Biochemist: The target is the Toprim domain of recombination protein RecR from Neorickettsia sennetsu.

Target sequence: DIVCVVEEITDLWAIEKAGVHNGRYHVLNGALSIVDGITPETLQIEKLKRRVSSGAVKELIIATNATVEGQTTAQYIVEVLKGTQVKLSFLAHGIP

Starting minibinder: MSRRDRKRRRYKRFIRIVLRILQKLINIAEEVLRDPEGPIGDRSPEDPDAALLLKAKTRAQRKEYLRYLREARRKLARADAQ

The predicted pose of the binder on its target:
């Protein structure tokens, strides 16, 4: 019921190695980039929205990278999940 | 309304949301470049780490981030106009 959102599978392994999250993950397989043509449809964000809307996710930890693309992706997720009851938190810039 | 029209509307809404986000990040980056040791203006919960991230970077890295943000905004505004 706690899901951590990461950009890539390698980010998942890093968080697992650090031992800071014991729940489930959602892997986006990238970050938003208009320059590179990466949109919400290619980033599994619709699947994330469905997962949250089903009520199965009580807390979403957004752990995208500290890059322009990662910050844009994080803020987009916040925006599209406004109106849901999910608790949003961030695992930015290291271990919470 | 057709499936194509609904897809185009979703894309346009996505573009406009991202444009708003990019503008917020540009404003933060400009403020940090202007006064790297000063407080950031009124900040929202949606961008708590943006200022801290930029303050930890060199001046050159901050300029590069701002360049990327402005280029992304320019390209996205072009796409929105179509």
């Amino acid at each position: 019921d706690i899901v951590c959102v990461v950009e890539e599978i390698t980010d998942l392994w890093a968080i697992e190695k650090a031992g800071v999250h014991n729940g489930r993950y959602h892997v986006l397989n990238g970050a938003l980039s208009i320059v590179d043509g990466i949109t919400p449809e290619t980033l599994q964000i619709e699947k994330l929205k469905r997962r949250v809307s089903s009520g199965a996710v009580k807390e979403l930890i957004i752990a995208t990278n500290a890059t322009v693309e990662g910050q844009t992706t994080a803020q987009y997720i916040v925006e599209v999940l406004k109106g849901t009851q999910v608790k949003l938190s961030f695992l930015a810039h290291g271990i919470p | 309304m057709s499936r194509r029209d609904r897809k185009r509307r979703r894309y346009k809404r996505f573009i406009r949301i991202v444009l708003r986000i990019l503008q917020k990040l540009i404003n933060i980056a400009e403020e940090v470049l202007r006064d790297p040791e000063g407080p950031i203006g009124d900040r929202s919960p949606e961008d708590p780490d943006a200022a801290l991230l930029l303050k930890a970077k060199t001046r050159a890295q901050r300029k590069e981030y701002l360049r990327y943000l402005r280029e992304a905004r320019r390209k996205l505004a072009r796409a929105d106009a179509q």

Structural biologist: Every structure and binding outcome we discuss is computed, not measured.

Biochemist: The first variant changes the binder's D to L at position 47 and D to F at position 49. These aspartates graze target Q75 and F90, respectively. Is the interaction likely to be reinforced?

Structural biologist: No, it is likely left as is, so the start remains our working design. The variant cannot be placed reliably on the target, which leaves its contacts unknown.

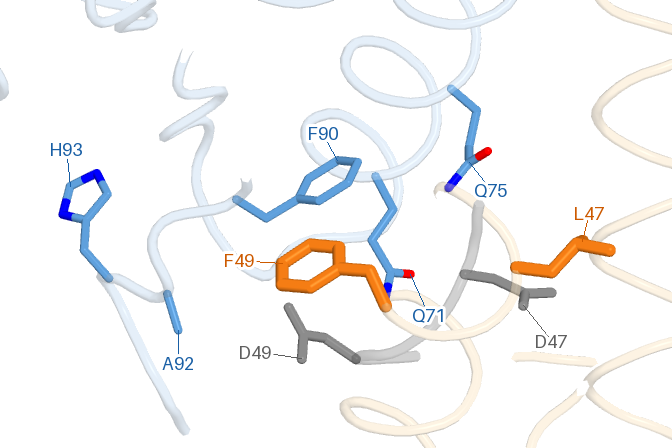
D to L at position 47 and D to F at position 49, with old side chains gray, new ones orange and target residues, including Q75 and F90, blue. Only one of the repeated predictions is pictured each time, with dashes for its possible hydrogen bonds; the text follows the consensus of the predictions, so the two can differ.

Biochemist: Binder I21 rests against target T72, Q75 and Y76, while D49 grazes target F90. After I to H at position 21 and D to Y at position 49, how well does it bind?

Structural biologist: Probably less well than before, so neither is kept. No trustworthy pose emerges. Polar histidine may be a poor substitute for isoleucine's hydrophobic packing, though the tyrosine could also contribute.

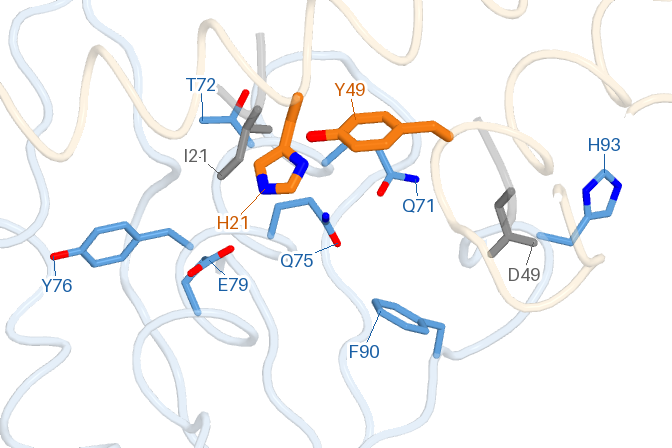
I to H at position 21 and D to Y at position 49, with target T72, Q75, Y76 and F90.

Biochemist: Binder P48 has no lasting target contact. Is it true that P to V at position 48 would leave binding unaffected?

Structural biologist: No, predicted binding rises sharply, and V48 enters the working design. Valine makes no lasting contact either, but binder K24 gains a hydrogen bond to target Q75, and binder E46 trades its salt bridge with target K82 for packing against Q75 and V78. Removing proline's backbone constraint may let the second helix settle better.

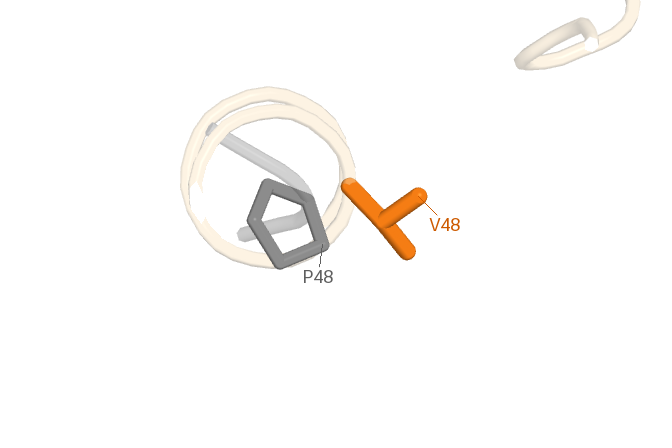
P to V at position 48, with no target residue near enough to draw.

Biochemist: Next are P to F at position 45 and Y to R at position 68. P45 brushes target F90; Y68 contacts target V35, V68 and E69, hydrogen bonding to the last. The predicted consequence?

Structural biologist: Decline, so both are dropped. F45 has no stable contact, while R68 touches target V68 and forms a salt bridge with E69. The binder shifts, gaining contacts with target I34 and T72, but its L25 and E46 let go of target Q75. That loss may outweigh the gains, though I cannot assign it to either substitution.

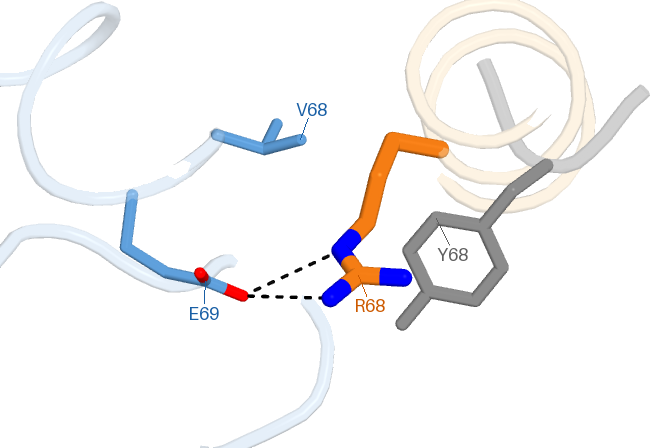
Y to R at position 68 near target V68 and E69, with the old binder overlaid on the new pose.

Biochemist: Binder R10 forms a salt bridge with target E41, and I21 lies against target T72, Q75 and Y76. Are R to K at position 10 and I to Q at position 21 likely to reinforce the interaction?

Structural biologist: No, it is likely undermined severely, and neither is kept. There is no dependable pose to inspect. Lysine preserves the charge, so I suspect the glutamine: both polar replacements of I21 accompany a decline, although neither comes alone.

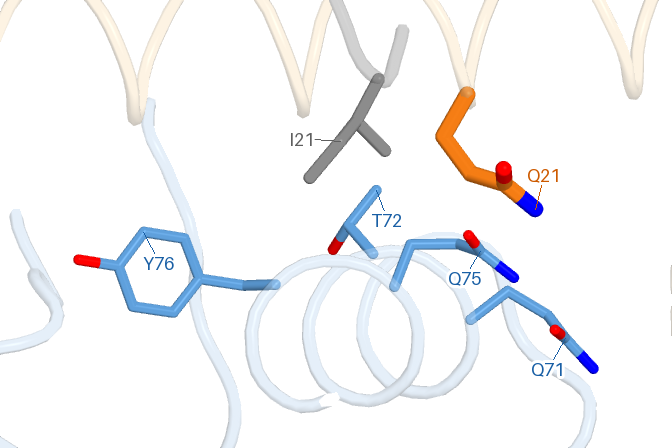
I to Q at position 21, with target Q71, T72, Q75 and Y76.

Biochemist: In the working design, D49 touches target F90 and hydrogen bonds to H93, while Y68 still meets target V35, V68 and E69. How well does it bind after D to N at position 49 and Y to K at position 68?

Structural biologist: Probably far better, and both carry forward. N49 stays against target F90 without the H93 bond, and K68 only skims target V68. Binder Y65 gains contact with target T67, while binder L53 leaves target H93. Removing a charge beside a phenylalanine might help, but the contacts do not explain so large a gain or say which substitution supplies it.

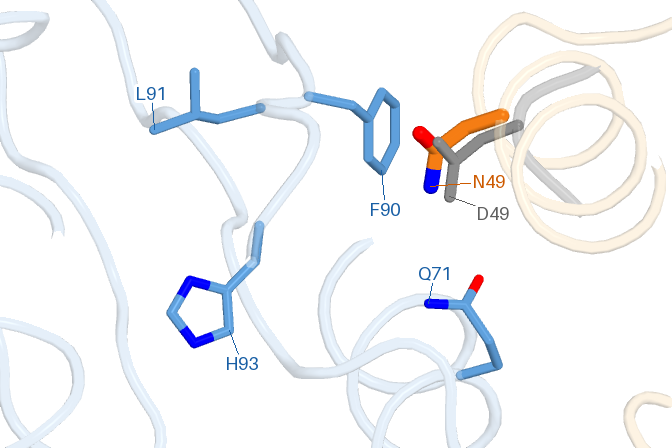
D to N at position 49, with target Q71, F90, L91 and H93.

Biochemist: In the binder's third helix, K75 leans on target V35 and L76 on target I34. Would K to E at position 75 and L to T at position 76 leave binding unaffected?

Structural biologist: No, modelled binding drops steeply, so the working design stands. The binder adopts a different pose in which neither new residue holds a contact. Losing that hydrophobic patch may be the cost, but the pair does not show that either substitution is harmful alone.

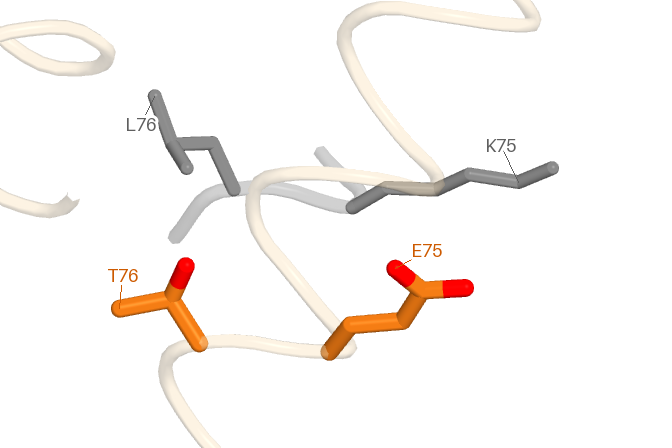
K to E at position 75 and L to T at position 76, with the old binder overlaid on the new pose and no target residue near enough to draw.

Biochemist: Binder E46 lies against target Q75, V78 and F90. Its backbone hydrogen bonds to Q75, as does binder D47. Give me a verdict on the predicted effect of E to Y at position 46 and D to P at position 47.

Structural biologist: Decline. It is large, and both are discarded. Y46 retains only packing against target Q75, P47 hardly reaches it, and binder K24 and L25 lose it altogether. Proline may distort this part of the second helix and undo the hydrogen bonding, though the bulky tyrosine could share the blame.

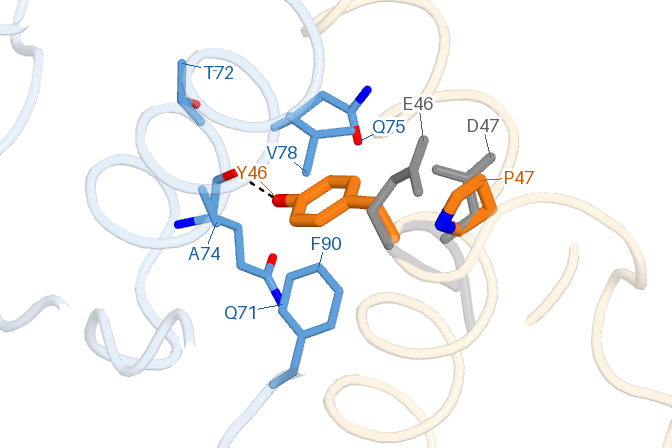
E to Y at position 46 and D to P at position 47, with target Q75, V78 and F90.

Biochemist: Binder I15 has no persistent contact, and L76 touches target I34. Is the interaction likely to be reinforced by I to L at position 15 and L to T at position 76?

Structural biologist: No, it is likely much weakened, and the variant is set aside. L15 just brushes target I34, and T76 holds no contact. In a shifted pose, binder F14 and V18 gain target I34 and T72, respectively, but contacts with target Q75 and V78 are lost. The shift may matter more than either side chain's own contacts.

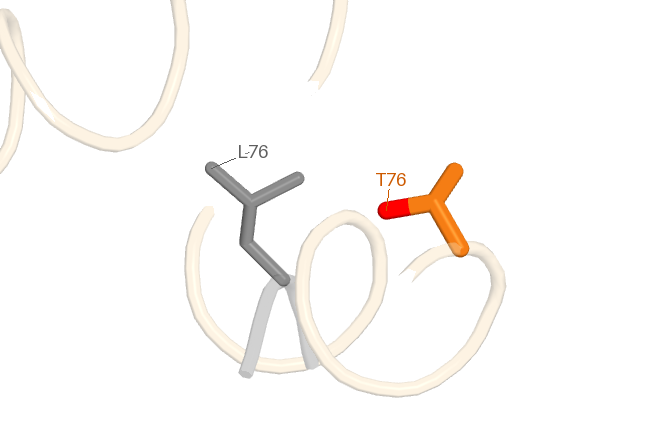
L to T at position 76, with the old binder overlaid on the new pose and no target residue within drawing range.

Biochemist: K57, in a binder loop, hydrogen bonds to the backbone of target A66, and L76 still touches target I34. After K to M at position 57 and L to T at position 76, how well does it bind?

Structural biologist: Probably better than before, and both join the working design. M57 only grazes target A66, but T76 keeps hold of target I34, joined by binder F14 and I15. Binder R10 also regains its salt bridge with target E41. Closer seating of the first helix may explain the gain. Since T76 also appears in two much poorer variants, its effect seems to depend on its company.

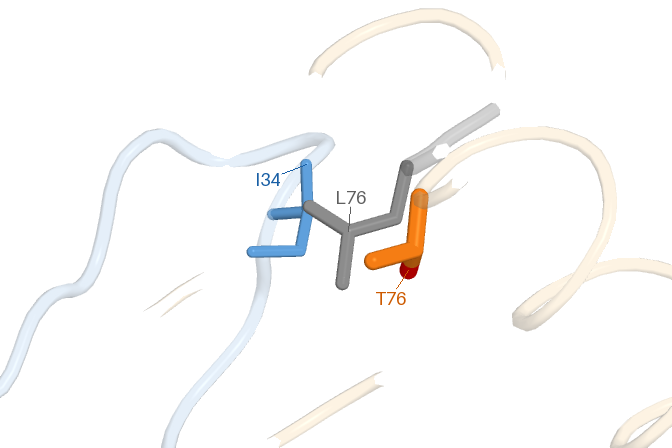
L to T at position 76, beside target I34.

Biochemist: Binder I17 sits against target Y76 and E79. Is it true that I to H at position 17 would leave binding unaffected?

Structural biologist: Yes, essentially unaffected in the prediction, so I17 stays. Histidine keeps both partners, and binder V18 reaches target I34. Target E79 gains a salt bridge with binder K24 but also comes near the like charge of binder E46, so these effects may cancel.

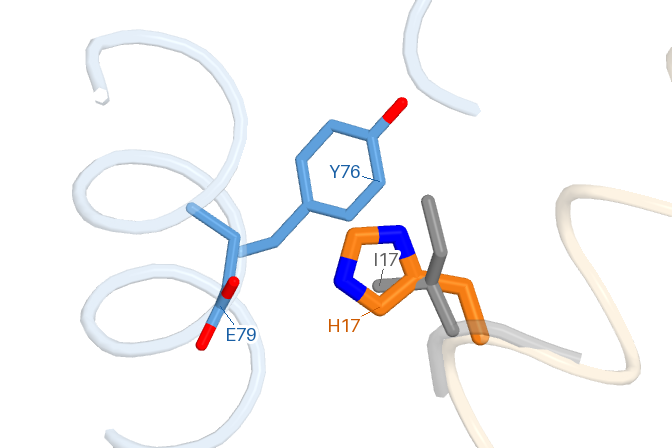
I to H at position 17, with target Y76 and E79.

Biochemist: Now take K to E at position 75 alone, where lysine touches target V35. What is the expected binding consequence?

Structural biologist: None, and K75 stays. Glutamate also rests on target V35, suggesting that the contact uses the side chain's carbon stem rather than its charge. This charge reversal therefore seems insufficient to explain the earlier drop.

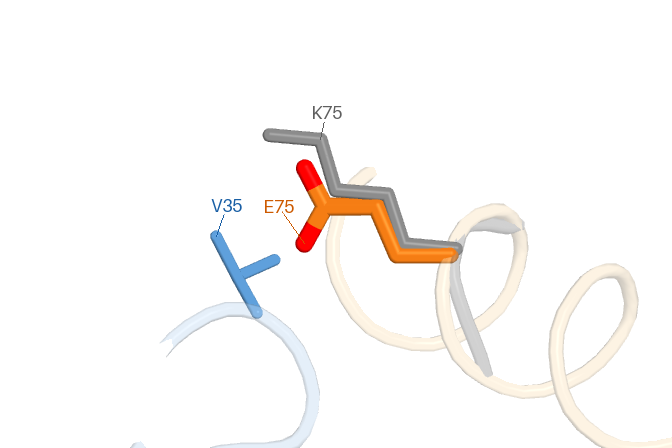
K to E at position 75, beside target V35.

Biochemist: Binder N49 now hydrogen bonds to target Q71 and contacts F90. Is N to H at position 49 likely to reinforce the interaction?

Structural biologist: No, it is likely left as is, and we keep N49. Histidine loses the hydrogen bond but lies against target F90 and A92, so the added packing may compensate.

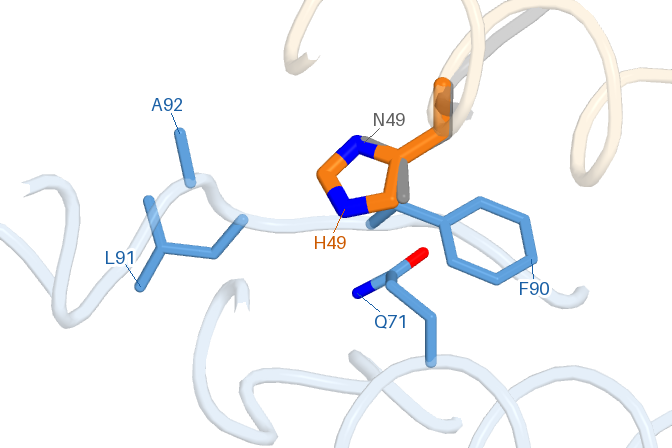
N to H at position 49, with target Q71, F90 and A92.

Biochemist: Binder E46 contacts target Q75, V78 and F90, with its backbone bond to Q75, while A50 skims target Q71 and Q75. How is binding after E to Y at position 46 and A to S at position 50?

Structural biologist: Probably weaker, so neither is adopted. Y46 keeps the backbone bond but packs against target V78, L88 and F90, and S50 skims the same pair as alanine. Binder L25 leaves target Q75, and hydrogen bonds to target Q71 and T67 disappear. Both variants containing Y46 fare poorly, hinting that its ring disturbs the fit, though neither isolates it.

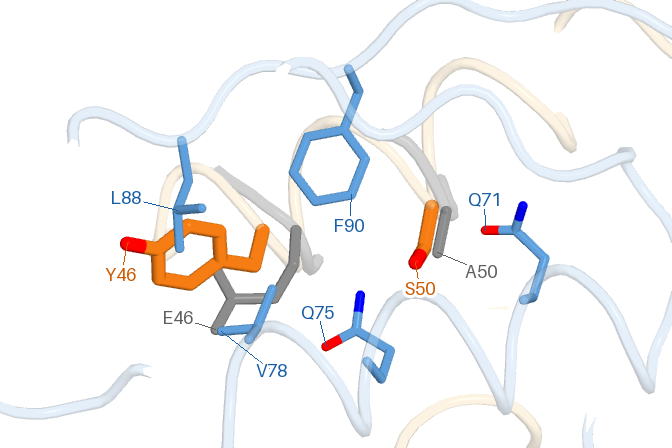
E to Y at position 46 and A to S at position 50, with target Q71, Q75, V78, L88 and F90.

Biochemist: Binder L53 touches target A66 and Q71, and K75 touches target V35. Would L to F at position 53 and K to R at position 75 leave binding unaffected?

Structural biologist: Yes, computed binding is essentially unchanged, and the working design stands. Both replacements keep the same partners, although binder N49 loses its hydrogen bond to target Q71. Both sites appear to have room for a larger side chain.

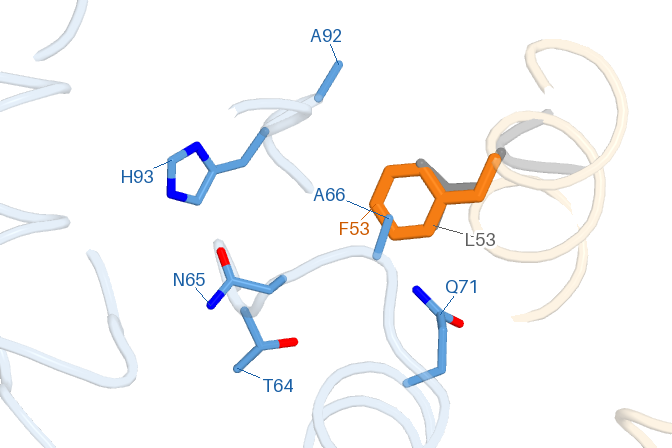
L to F at position 53, with target residues including A66 and Q71.

Biochemist: Next, D to E at position 5 accompanies N to H at position 49. D5 has no regular partner; N49 engages target Q71 and F90. A verdict on the predicted consequence?

Structural biologist: None, so neither carries forward. E5 also lacks a partner, and H49 again meets target F90 and A92. This matches histidine alone, suggesting that the longer acidic side chain adds little.

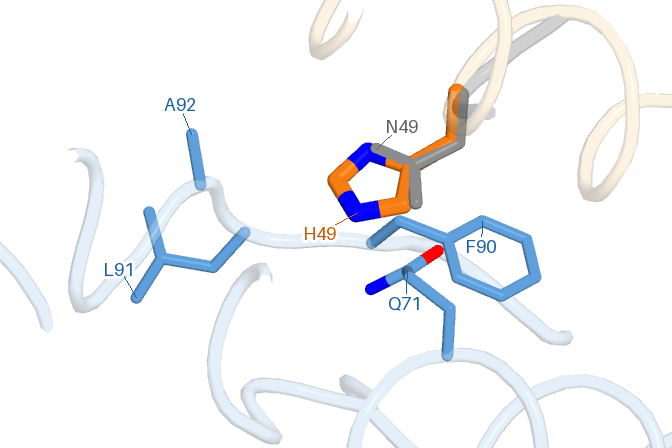
N to H at position 49, with target Q71, F90, L91 and A92.

Biochemist: What about N to V at position 49, replacing the same contacts with target Q71 and F90? Is the interaction likely to be reinforced?

Structural biologist: No, it is likely undermined badly, so N49 stays. Valine holds no contact, and the pose shifts. Binder V18 gains target I34, but I21 loses target T72, and K24 and L25 lose target Q75. Histidine does without the Q71 bond, so I suspect valine's shape: branching next to the backbone may fit poorly here.

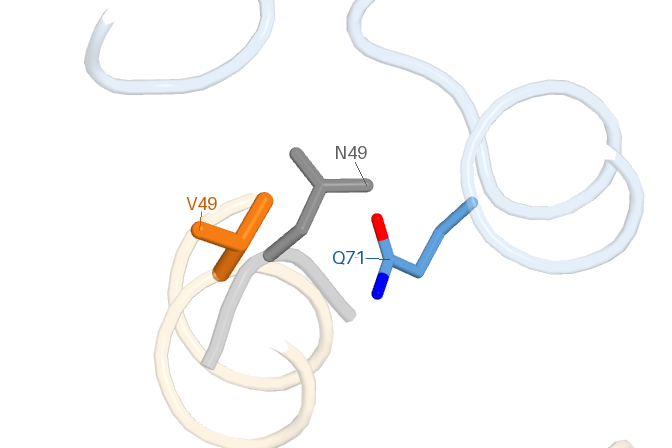
N to V at position 49 near target Q71, with the old binder overlaid on the new pose.

Biochemist: Binder K7 has no sustained contact, and R10 forms its salt bridge with target E41. After K to R at position 7 and R to E at position 10, how well does it bind?

Structural biologist: Probably about as well as before, and neither is kept. Neither new residue holds on to the target. The lost salt bridge seems dispensable, perhaps because water competes for those charges.

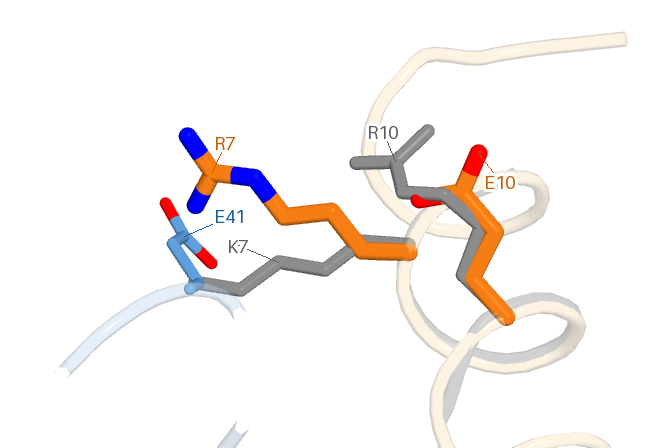
K to R at position 7 and R to E at position 10, with target E41.

Biochemist: Which design comes out best overall?

Structural biologist: The working design, carrying V48, N49, M57, K68 and T76, which is predicted to bind far better than the start.

Final sequence: MSRRDRKRRRYKRFIRIVLRILQKLINIAEEVLRDPEGPIGDRSPEDVNAALLLKAMTRAQRKEYLRKLREARRKTARADAQ

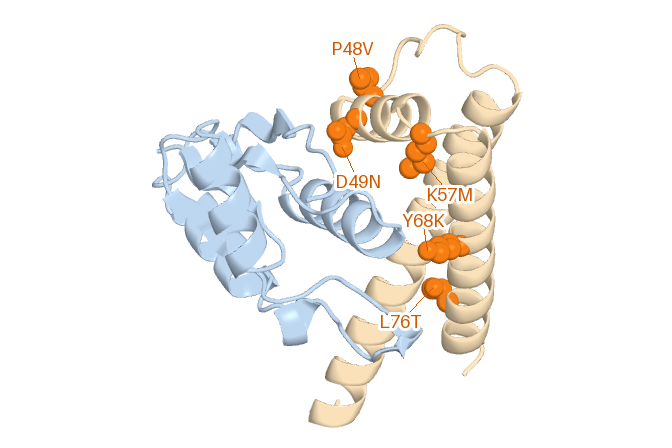
The whole final complex, with the target pale blue, the binder pale orange and side chains that differ from the start as orange spheres.

Biochemist: So what does this target want from a binder?

Structural biologist: The predictions favor a hydrophobic face on the first helix, with aromatic F14 against target L32, I34, T39, P40 and Y76, and aliphatic I21 against target T72, Q75 and Y76. Beside them, binder R20 pairs with target E79. On the third helix, Y65 and L69 cover target V68, and T76 meets target I34. F14, R20, Y65 and L69 are never varied, so their importance is inferred from contacts.

The favored designs also surround target Q75 with hydrogen bonds from binder K24, D47 and the E46 backbone, plus packing from L25. Contacts there repeatedly disappear in poorer variants. Binder position 48 does much better with valine than proline despite lacking a steady contact, and position 49 suits asparagine or histidine against target F90.

The predictions argue against valine at binder position 49 and, less certainly because the substitutions come in pairs, against polar residues at 21, tyrosine at 46 and proline at 47. They tolerate histidine at 17, phenylalanine at 53 and, in the final design, either charge at 10 or 75.